The binder covers a mostly helical face of a bacterial DUF2059 domain-containing protein, where hydrophobic side chains lie among polar and charged ones. All structures and outcomes here come from computation, not from an assay.

Target: MTRFPLLCLSLLMLAAPAWAQEEGEPAPASQSLPVEEGVAQVTPETLELAKKMHEIWPIRTRIESAIDNIAKNFPEEKRAEVKATIRKNVQYDQLQEESIRAMASTYTAEELQAMIDFYGSDLGRSISAKTVDYEVALRPVMTKMMDKAVMDLRTGSARQ

Starting binder, a 70-residue minibinder: MEEEVREVLEEAREFFREMGDYTEEDVREFIAAVLRMVLQYAPVPEAPMLAKGVVLAYRALWRRARRARQ

The two are predicted to dock like this:
């Protein structure tokens, strides 16, 4: 049940071969998935700290900002319905639970506490609020690559 | 992921099938426009999910407009 994510391959952001998709080549994963001795790298402490980090900067906040900006591409009188429809398709709880577990297994308790202290501060909140602006400034390269990927889909699908 | 992109593609095809009078090129151009819109504001891992939502939004608006014409 692998419904996601993380690949950007079909967008040609990476490489044309990705469409051939033997992502099903995960052989390395089967042998090297880093099974830490502690059953999961998640401990009660890192889990609690990761949850606290997600109270400071919830996944929903970032997704809602994206939805608000996407809706601006629609006539003003349609925006409420557009946002509501997109929201119904978003799996916020699942995304947040996955994010919490990933964070808890990635950082030490000391690092998580430092993140909490920083991102909970006025400066940290200001920086996190500007993350979307930074990513939008980066997007011209990605948009150009996406246009090429779409052109390739248009002609590449015909040639497959 | 590729599966999520396929879901967006299939949702768009269903929308065009409901509207009628379309080609596969129309579907691909529509998806390209939706992905371009979404990628301006969301990182690549989240883009397919949001794009599917946008396709659903376009479909909902189209159905409302169709009902208003009746």
């Amino acid at each position: 049940m692998t419904r996601f994510p993380l690949l950007c391959l079909s967008l040609l952001m990476l490489a044309a071969p990705a469409w051939a998709q033997e992502e099903g080549e995960p052989a390395p994963a089967s042998q090297s998935l880093p099974v830490e001795e502690g059953v999961a790298q998640v401990t009660p402490e890192t889990l609690e700290l990761a949850k606290k980090m997600h109270e400071i900067w919830p996944i929903r906040t970032r997704i809602e900002s994206a939805i608000d900006n996407i809706a601006k591409n629609f006539p003003e009188e349609k925006r409420a319905e557009v946002k509501a429809t997109i929201r119904k398709n978003v799996q916020y709880d699942q995304l947040q639970e996955e994010s919490i577990r990933a964070m808890a297994s990635t950082y030490t308790a000391e690092e998580l506490q430092a993140m909490i202290d920083f991102y909970g501060s006025d400066l940290g909140r200001s920086i996190s609020a500007k993350t979307v602006d930074y990513e939008v400034a980066l997007r011209p390269v990605m948009t150009k690559m996406m246009d090429k990927a779409v052109m390739d889909l248009r002609t590449g699908s015909a040639r497959q | 992921m590729e599966e999520e992109v396929r879901e967006v593609l299939e949702e768009a095809r269903e929308f065009f099938r409901e509207m009628g009078d379309y080609t596969e090129e129309d579907v691909r151009e529509f998806i390209a426009a939706v992905l371009r819109m979404v990628l301006q504001y969301a990182p690549v891992p989240e883009a397919p999910m949001l794009a599917k939502g946008v396709v659903l939004a376009y479909r909902a608006l189209w159905r409302r407009a169709r009902r208003a014409r009746q």

The binder's second helix crosses target Ala66, Asn69 and Ile70. Its third runs over target Ile63, Ile67, Phe74, Ile86 and Leu95, with salt bridges to Arg62 and Glu81. Every mutation is in the binder, and each variant is built on and compared with the incumbent, the best design so far.

## Variant 1: position 44

For p.Val44Ile, the bottom line is poorer predicted binding. In the third helix, valine only grazes target Met13; isoleucine grazes Ile63 instead as the binder shifts. The extra carbon finds no firm packing, but these faint contacts do not explain the decline. The starting design remains the incumbent.

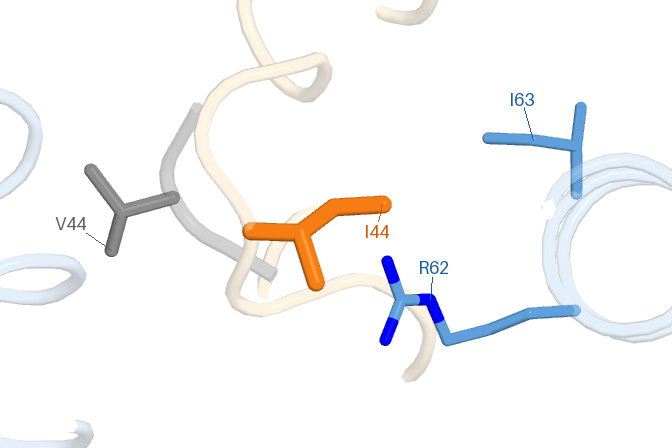
The p.Val44Ile site near target Arg62 and Ile63, with the old binder laid onto the new pose and, as in all close-ups, the old side chain gray, the new one orange and target residues blue. Here and below, any dashes link polar atoms that lie close in one sampled model; the text counts only contacts that most of the models share.

## Variant 2: positions 4 and 50

In silico, the affinity of p.Glu4Gln/p.Leu50Phe is on par with the incumbent's. Position 4 makes no lasting contact either way. Leucine at 50 rests against target Ile67 and Ile70, and phenylalanine adds Ile63 and Ala66. However, binder Val38 loses Ile70 and binder Glu46 loses Ile63, so gains and losses may cancel. Neither mutation is kept.

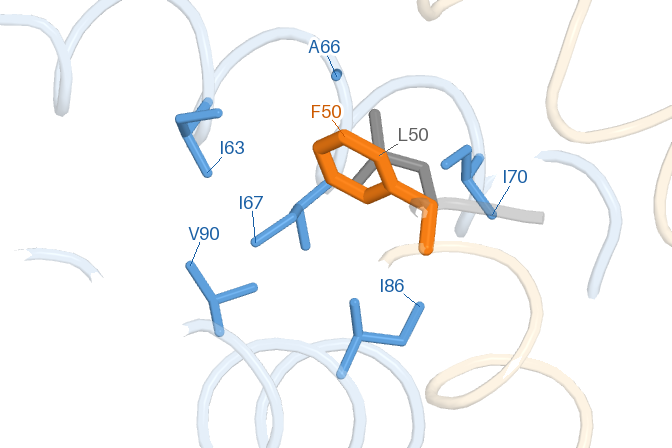
The p.Leu50Phe site among target Ile63, Ala66, Ile67 and Ile70.

## Variant 3: positions 5 and 38

With p.Val5Asn/p.Val38Ile, predicted binding goes down, and the pair is dropped. Position 5 stays clear of the target. Isoleucine at 38 meets target Ile70 as valine does, but binder Leu50 loses that partner. Crowding around Ile70 could be responsible, as could a first helix unsettled by asparagine.

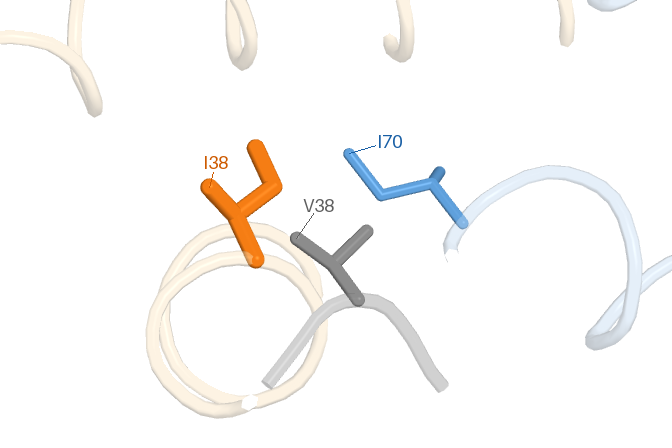
The p.Val38Ile site beside target Ile70.

## Variant 4: positions 32 and 57

Per the model, p.Ala32Glu/p.Ala57Val probably impairs recognition. Neither residue at 32 engages the target. Alanine at 57 sits against target Val82 and Thr85, and valine also reaches Phe74 and Ile86. More contact need not mean a better fit: the branched side chain may displace the third helix, though the glutamate could contribute. Both are discarded.

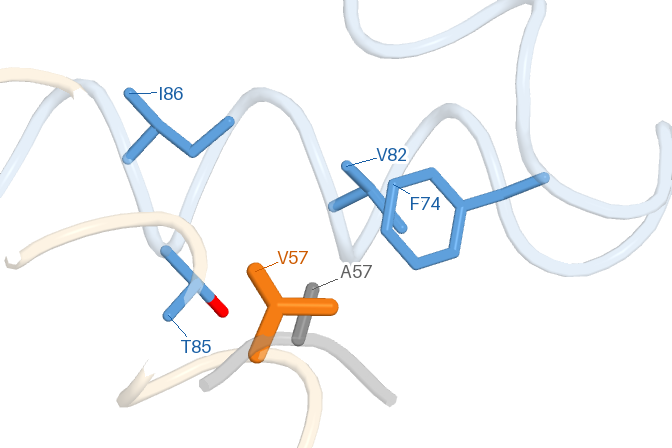
The p.Ala57Val site with target Phe74, Val82, Thr85 and Ile86.

## Variant 5: positions 2 and 32

The p.Glu2Trp/p.Ala32Ile binder is predicted to be likely looser than the incumbent, which stays. Neither position holds the target before or after, so the new hydrophobic groups gain no partner there. The pose moves, but the contacts offer no explanation.

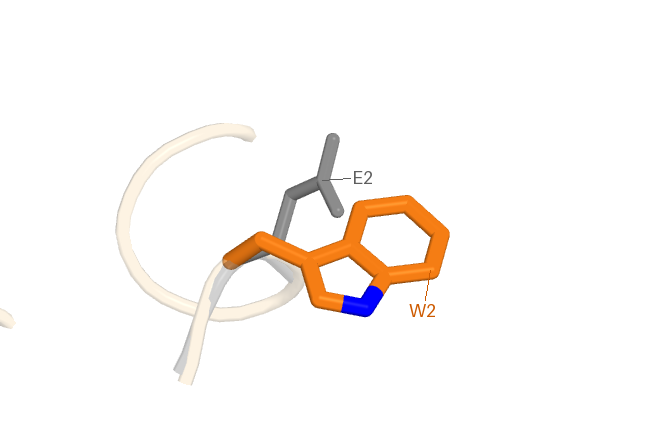
The p.Glu2Trp site, with the old binder laid onto the new pose and no target residue close enough to draw.

## Variant 6: positions 35 and 50

The bottom line on p.Leu35Met/p.Leu50Glu is far poorer predicted binding, with no reliable placement on the target. Binder Leu35 has no regular partner, whereas Leu50 lies against target Ile67 and Ile70. Burying a carboxylate among isoleucines is costly, making the glutamate the likelier cause, although it is not tested alone. Both leucines stay.

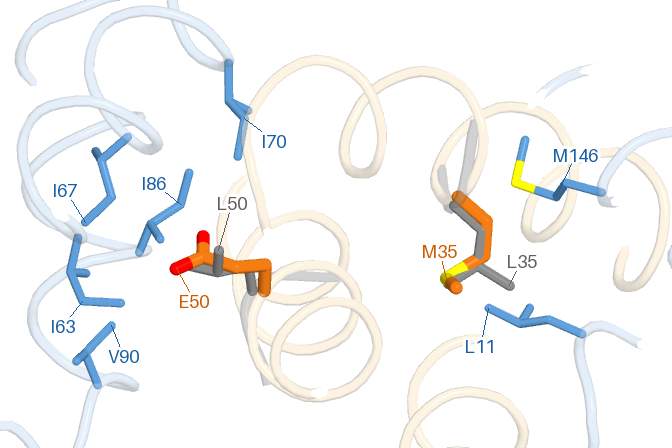
The p.Leu35Met/p.Leu50Glu variant laid onto the earlier pose, with target residues including Ile67, Ile70 and Met146.

## Variant 7: positions 3 and 49

In silico, p.Glu3Tyr/p.Met49His roughly matches the incumbent in affinity and is not adopted. Position 3 gives up a glancing contact with target Thr2. Methionine at 49 lies against target Val90 and Leu95 and hydrogen-bonds through its backbone to Asn89. Histidine retains only Leu95, and binder Lys52 also leaves Asn89. Why these losses cost so little is unclear.

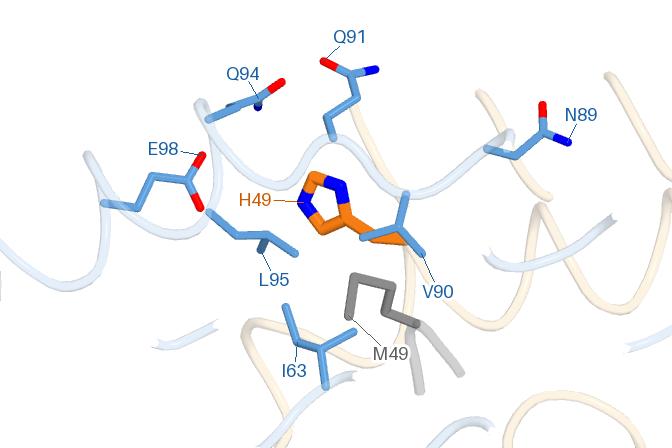
The p.Met49His site near target Asn89, Val90 and Leu95.

## Variant 8: positions 42 and 61

Under p.Ala42Ser/p.Leu61Ala, predicted binding falls sharply, leaving no trustworthy pose. Binder Ala42, in a loop, only skims target Ala66 and Arg139. Binder Leu61 covers target Phe74 and Lys78, which alanine is probably too short to reach. That loss is a plausible cause, but the serine may share in it. The pair is rejected.

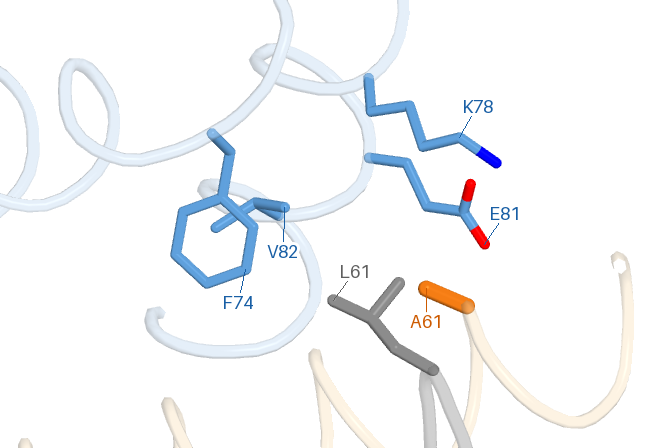
The p.Leu61Ala site with target Phe74, Lys78, Glu81 and Val82.

## Variant 9: position 53

According to the model, p.Gly53Ser probably impairs recognition severely. Glycine lets the third helix pass close to target Thr85, Ile86 and Asn89. Serine presses against Ile86, while binder Val38 loses Ile70, Leu50 loses Ile67 and Met49 loses its backbone bond to Asn89. Even a small side chain seems to wedge the surfaces apart, and glycine stays.

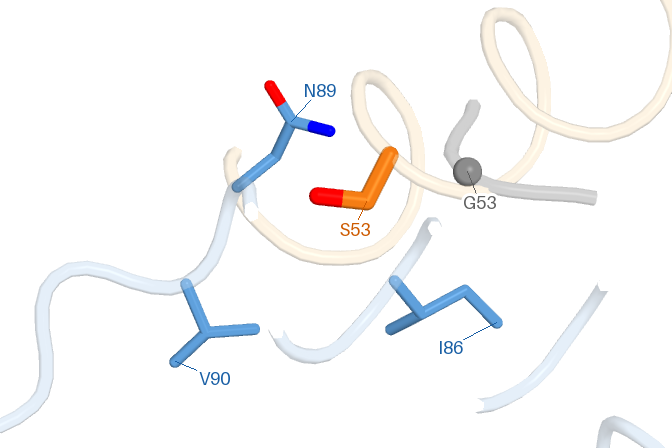
The p.Gly53Ser site against target Ile86, Asn89 and Val90.

## Variant 10: positions 28 and 60

The p.Arg28Tyr/p.Ala60Phe binder is modelled as likely much looser than the incumbent, and it cannot be placed with confidence. Binder Arg28 has no stable target contact, and Ala60 just brushes target Glu81. An aromatic ring may suit that acidic neighbor poorly, but the two effects cannot be separated. Neither mutation is retained.

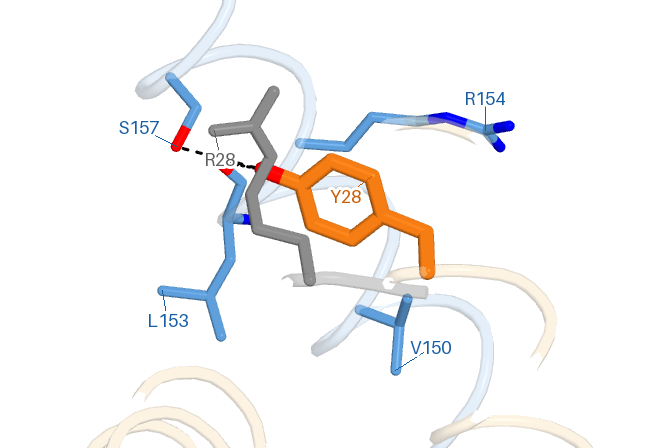
The p.Arg28Tyr site near target Val150, Leu153, Arg154 and Ser157.

## Variant 11: position 49

For p.Met49Gln, the bottom line is improved predicted binding, and it becomes the incumbent. Glutamine gives up target Val90 but preserves the Leu95 contact and the backbone bond to Asn89. It also lies against Gln91 and hydrogen-bonds to that residue's backbone and to Gln94. A neutral amide of about methionine's length appears well matched to this polar edge. In the adjusted pose, binder Glu4 also bonds to target Gln94, and binder Glu46 reaches Ile59.

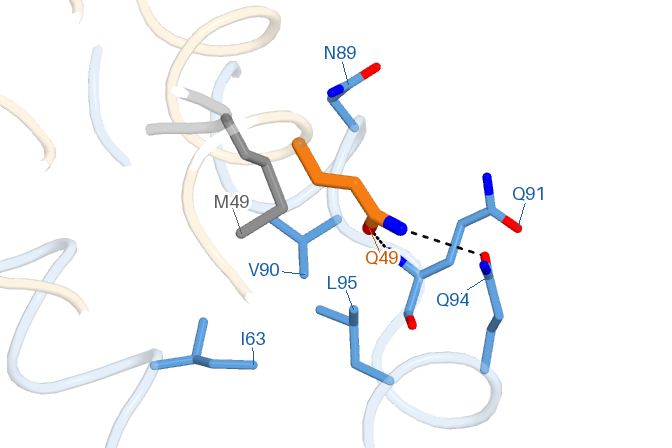
The p.Met49Gln site with target Asn89, Gln91, Gln94 and Leu95.

## Variant 12: position 50

In silico, the affinity of p.Leu50Trp declines steeply, and no dependable pose emerges. In the incumbent, this leucine rests against target Ile67. Since phenylalanine is tolerated in an earlier background, tryptophan's larger double ring probably exceeds the available space. Leucine is kept.

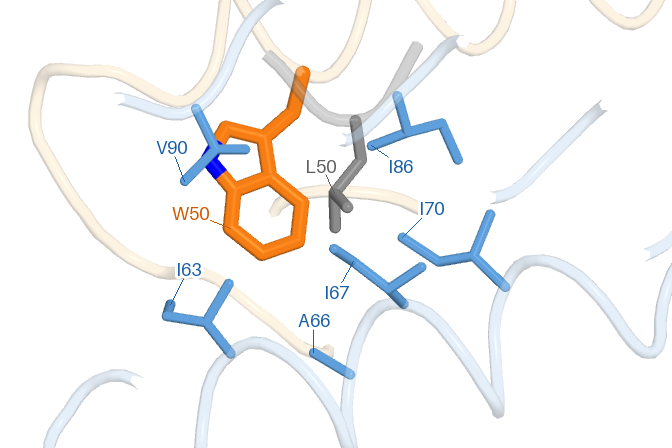
The p.Leu50Trp site among target Ile63, Ile67, Ile70 and Ile86.

## Variant 13: positions 39 and 61

With p.Leu39Lys/p.Leu61Ala, predicted binding drops, and the incumbent stands. Position 39 loses its backbone hydrogen bond to target Arg139, whose charge may repel lysine. Position 61 loses target Phe74 and Lys78, although binder Ala57 now reaches Phe74. Both variants carrying alanine at 61 fare worse, suggesting that leucine matters without isolating its effect.

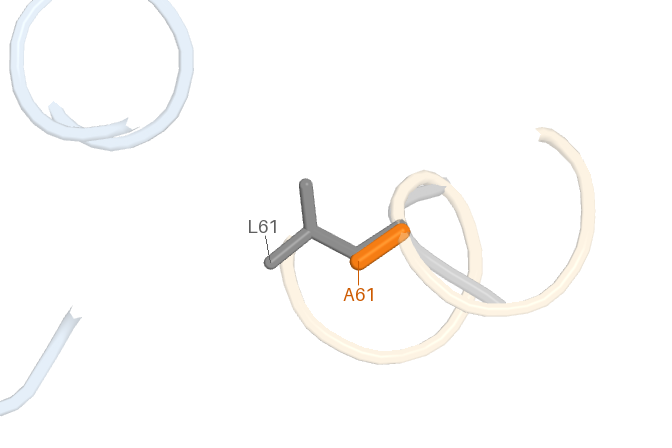
The p.Leu61Ala site, with the old binder laid onto the new pose and no target residue near enough to draw.

## Variant 14: positions 23 and 60

Per the model, p.Thr23Ser/p.Ala60Lys probably enhances recognition, and both mutations enter the incumbent. Loop position 23 stays off the target. Alanine at 60 grazes target Glu81; lysine lightly touches both Glu81 and Thr85, while binder Glu4 loses its bond to Gln94. Positive charge near the glutamate may help, but no new salt bridge appears, and neither mutation can be credited alone.

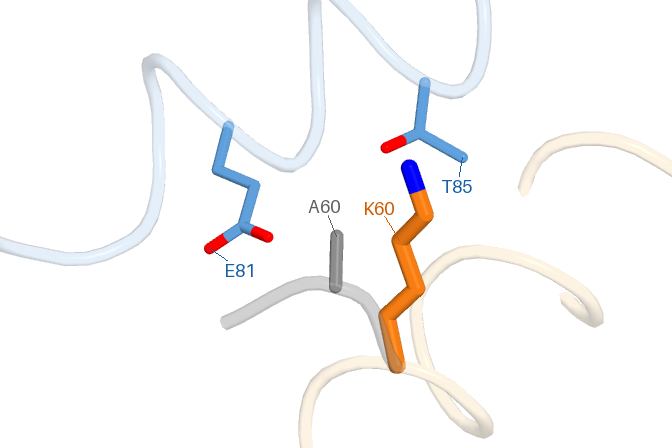
The p.Ala60Lys site beside target Glu81 and Thr85.

## Variant 15: positions 41 and 45

The p.Tyr41Thr/p.Pro45Leu binder is predicted to be likely tighter than the incumbent and replaces it. Threonine keeps tyrosine's contacts with target Ala66, Asn69 and Ile70 and adds a hydrogen bond to Asn69. Proline at 45 scarcely reaches target Leu95, whereas leucine settles against Leu95, Glu98 and Ser99. Binder Leu50 also regains Ile70. The new bond, the broader packing or both could account for the gain.

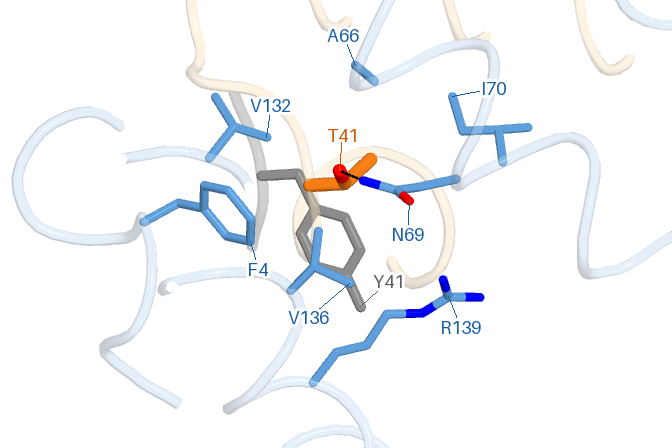
The p.Tyr41Thr site with target residues including Ala66, Asn69 and Ile70.

## Variant 16: position 49

The bottom line on p.Gln49Lys is much poorer predicted binding. Lysine keeps the backbone bond to target Asn89 and forms a salt bridge with Glu98, but loses glutamine's contacts with Gln91, Gln94 and Leu95. Binder Leu45 leaves Leu95 too. The charge pair apparently cannot repay the lost bonds and packing, so glutamine stays.

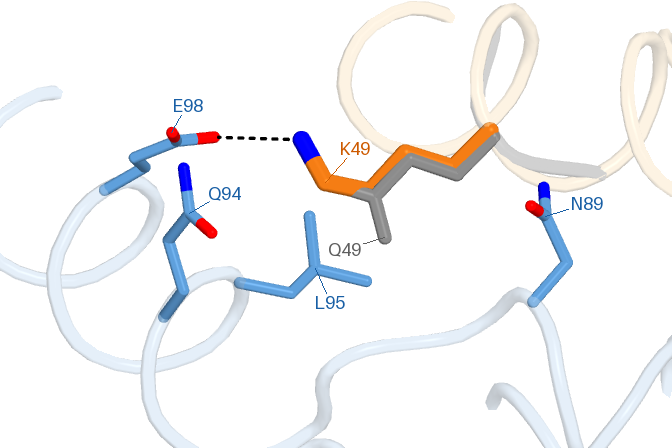
The p.Gln49Lys site near target Asn89, Gln94, Leu95 and Glu98, with the old binder laid onto the new pose.

## What the target asks of a binder

The best design is variant 15, carrying p.Thr23Ser/p.Tyr41Thr/p.Pro45Leu/p.Met49Gln/p.Ala60Lys. Its predicted binding is far better than the starting design's, and its interface is modelled with confidence.

Final binder: MEEEVREVLEEAREFFREMGDYSEEDVREFIAAVLRMVLQTAPVLEAPQLAKGVVLAYRKLWRRARRARQ

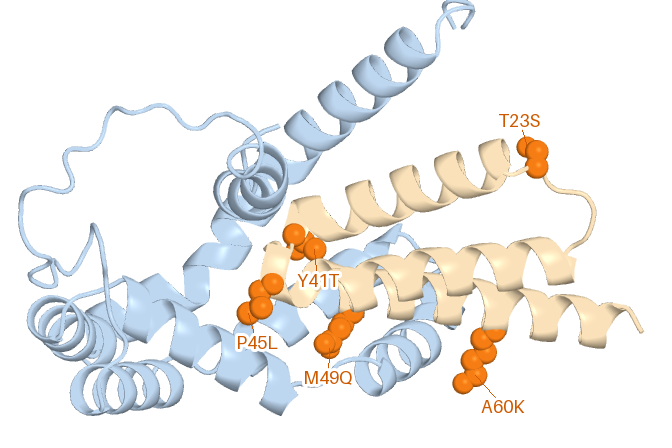
The whole final complex, with the target pale blue, the binder pale orange and side chains that differ from the start as orange spheres.

The predictions favor a closely fitted third helix. Binder Leu50, Val54, Tyr58 and Leu61 supply hydrophobic cover for target Ile67, Ile70, Ile86 and Phe74. Between them, position 53 does best as glycine, and 57 probably needs to stay small.

At the edges, the predictions favor a neutral amide at binder position 49, bonding to target Gln91 and Gln94. A small hydroxyl side chain at 41 and leucine at 45 are favored as a pair, as are lysine at 60 and serine at 23. Binder Glu46 and Arg64 keep their salt bridges to target Arg62 and Glu81, though neither is varied.

The clearest things to avoid in the binder are serine at 53, tryptophan at 50 and lysine at 49. Paired mutations also caution against charge at 50, an aromatic ring at 60 and a shortened side chain at 61.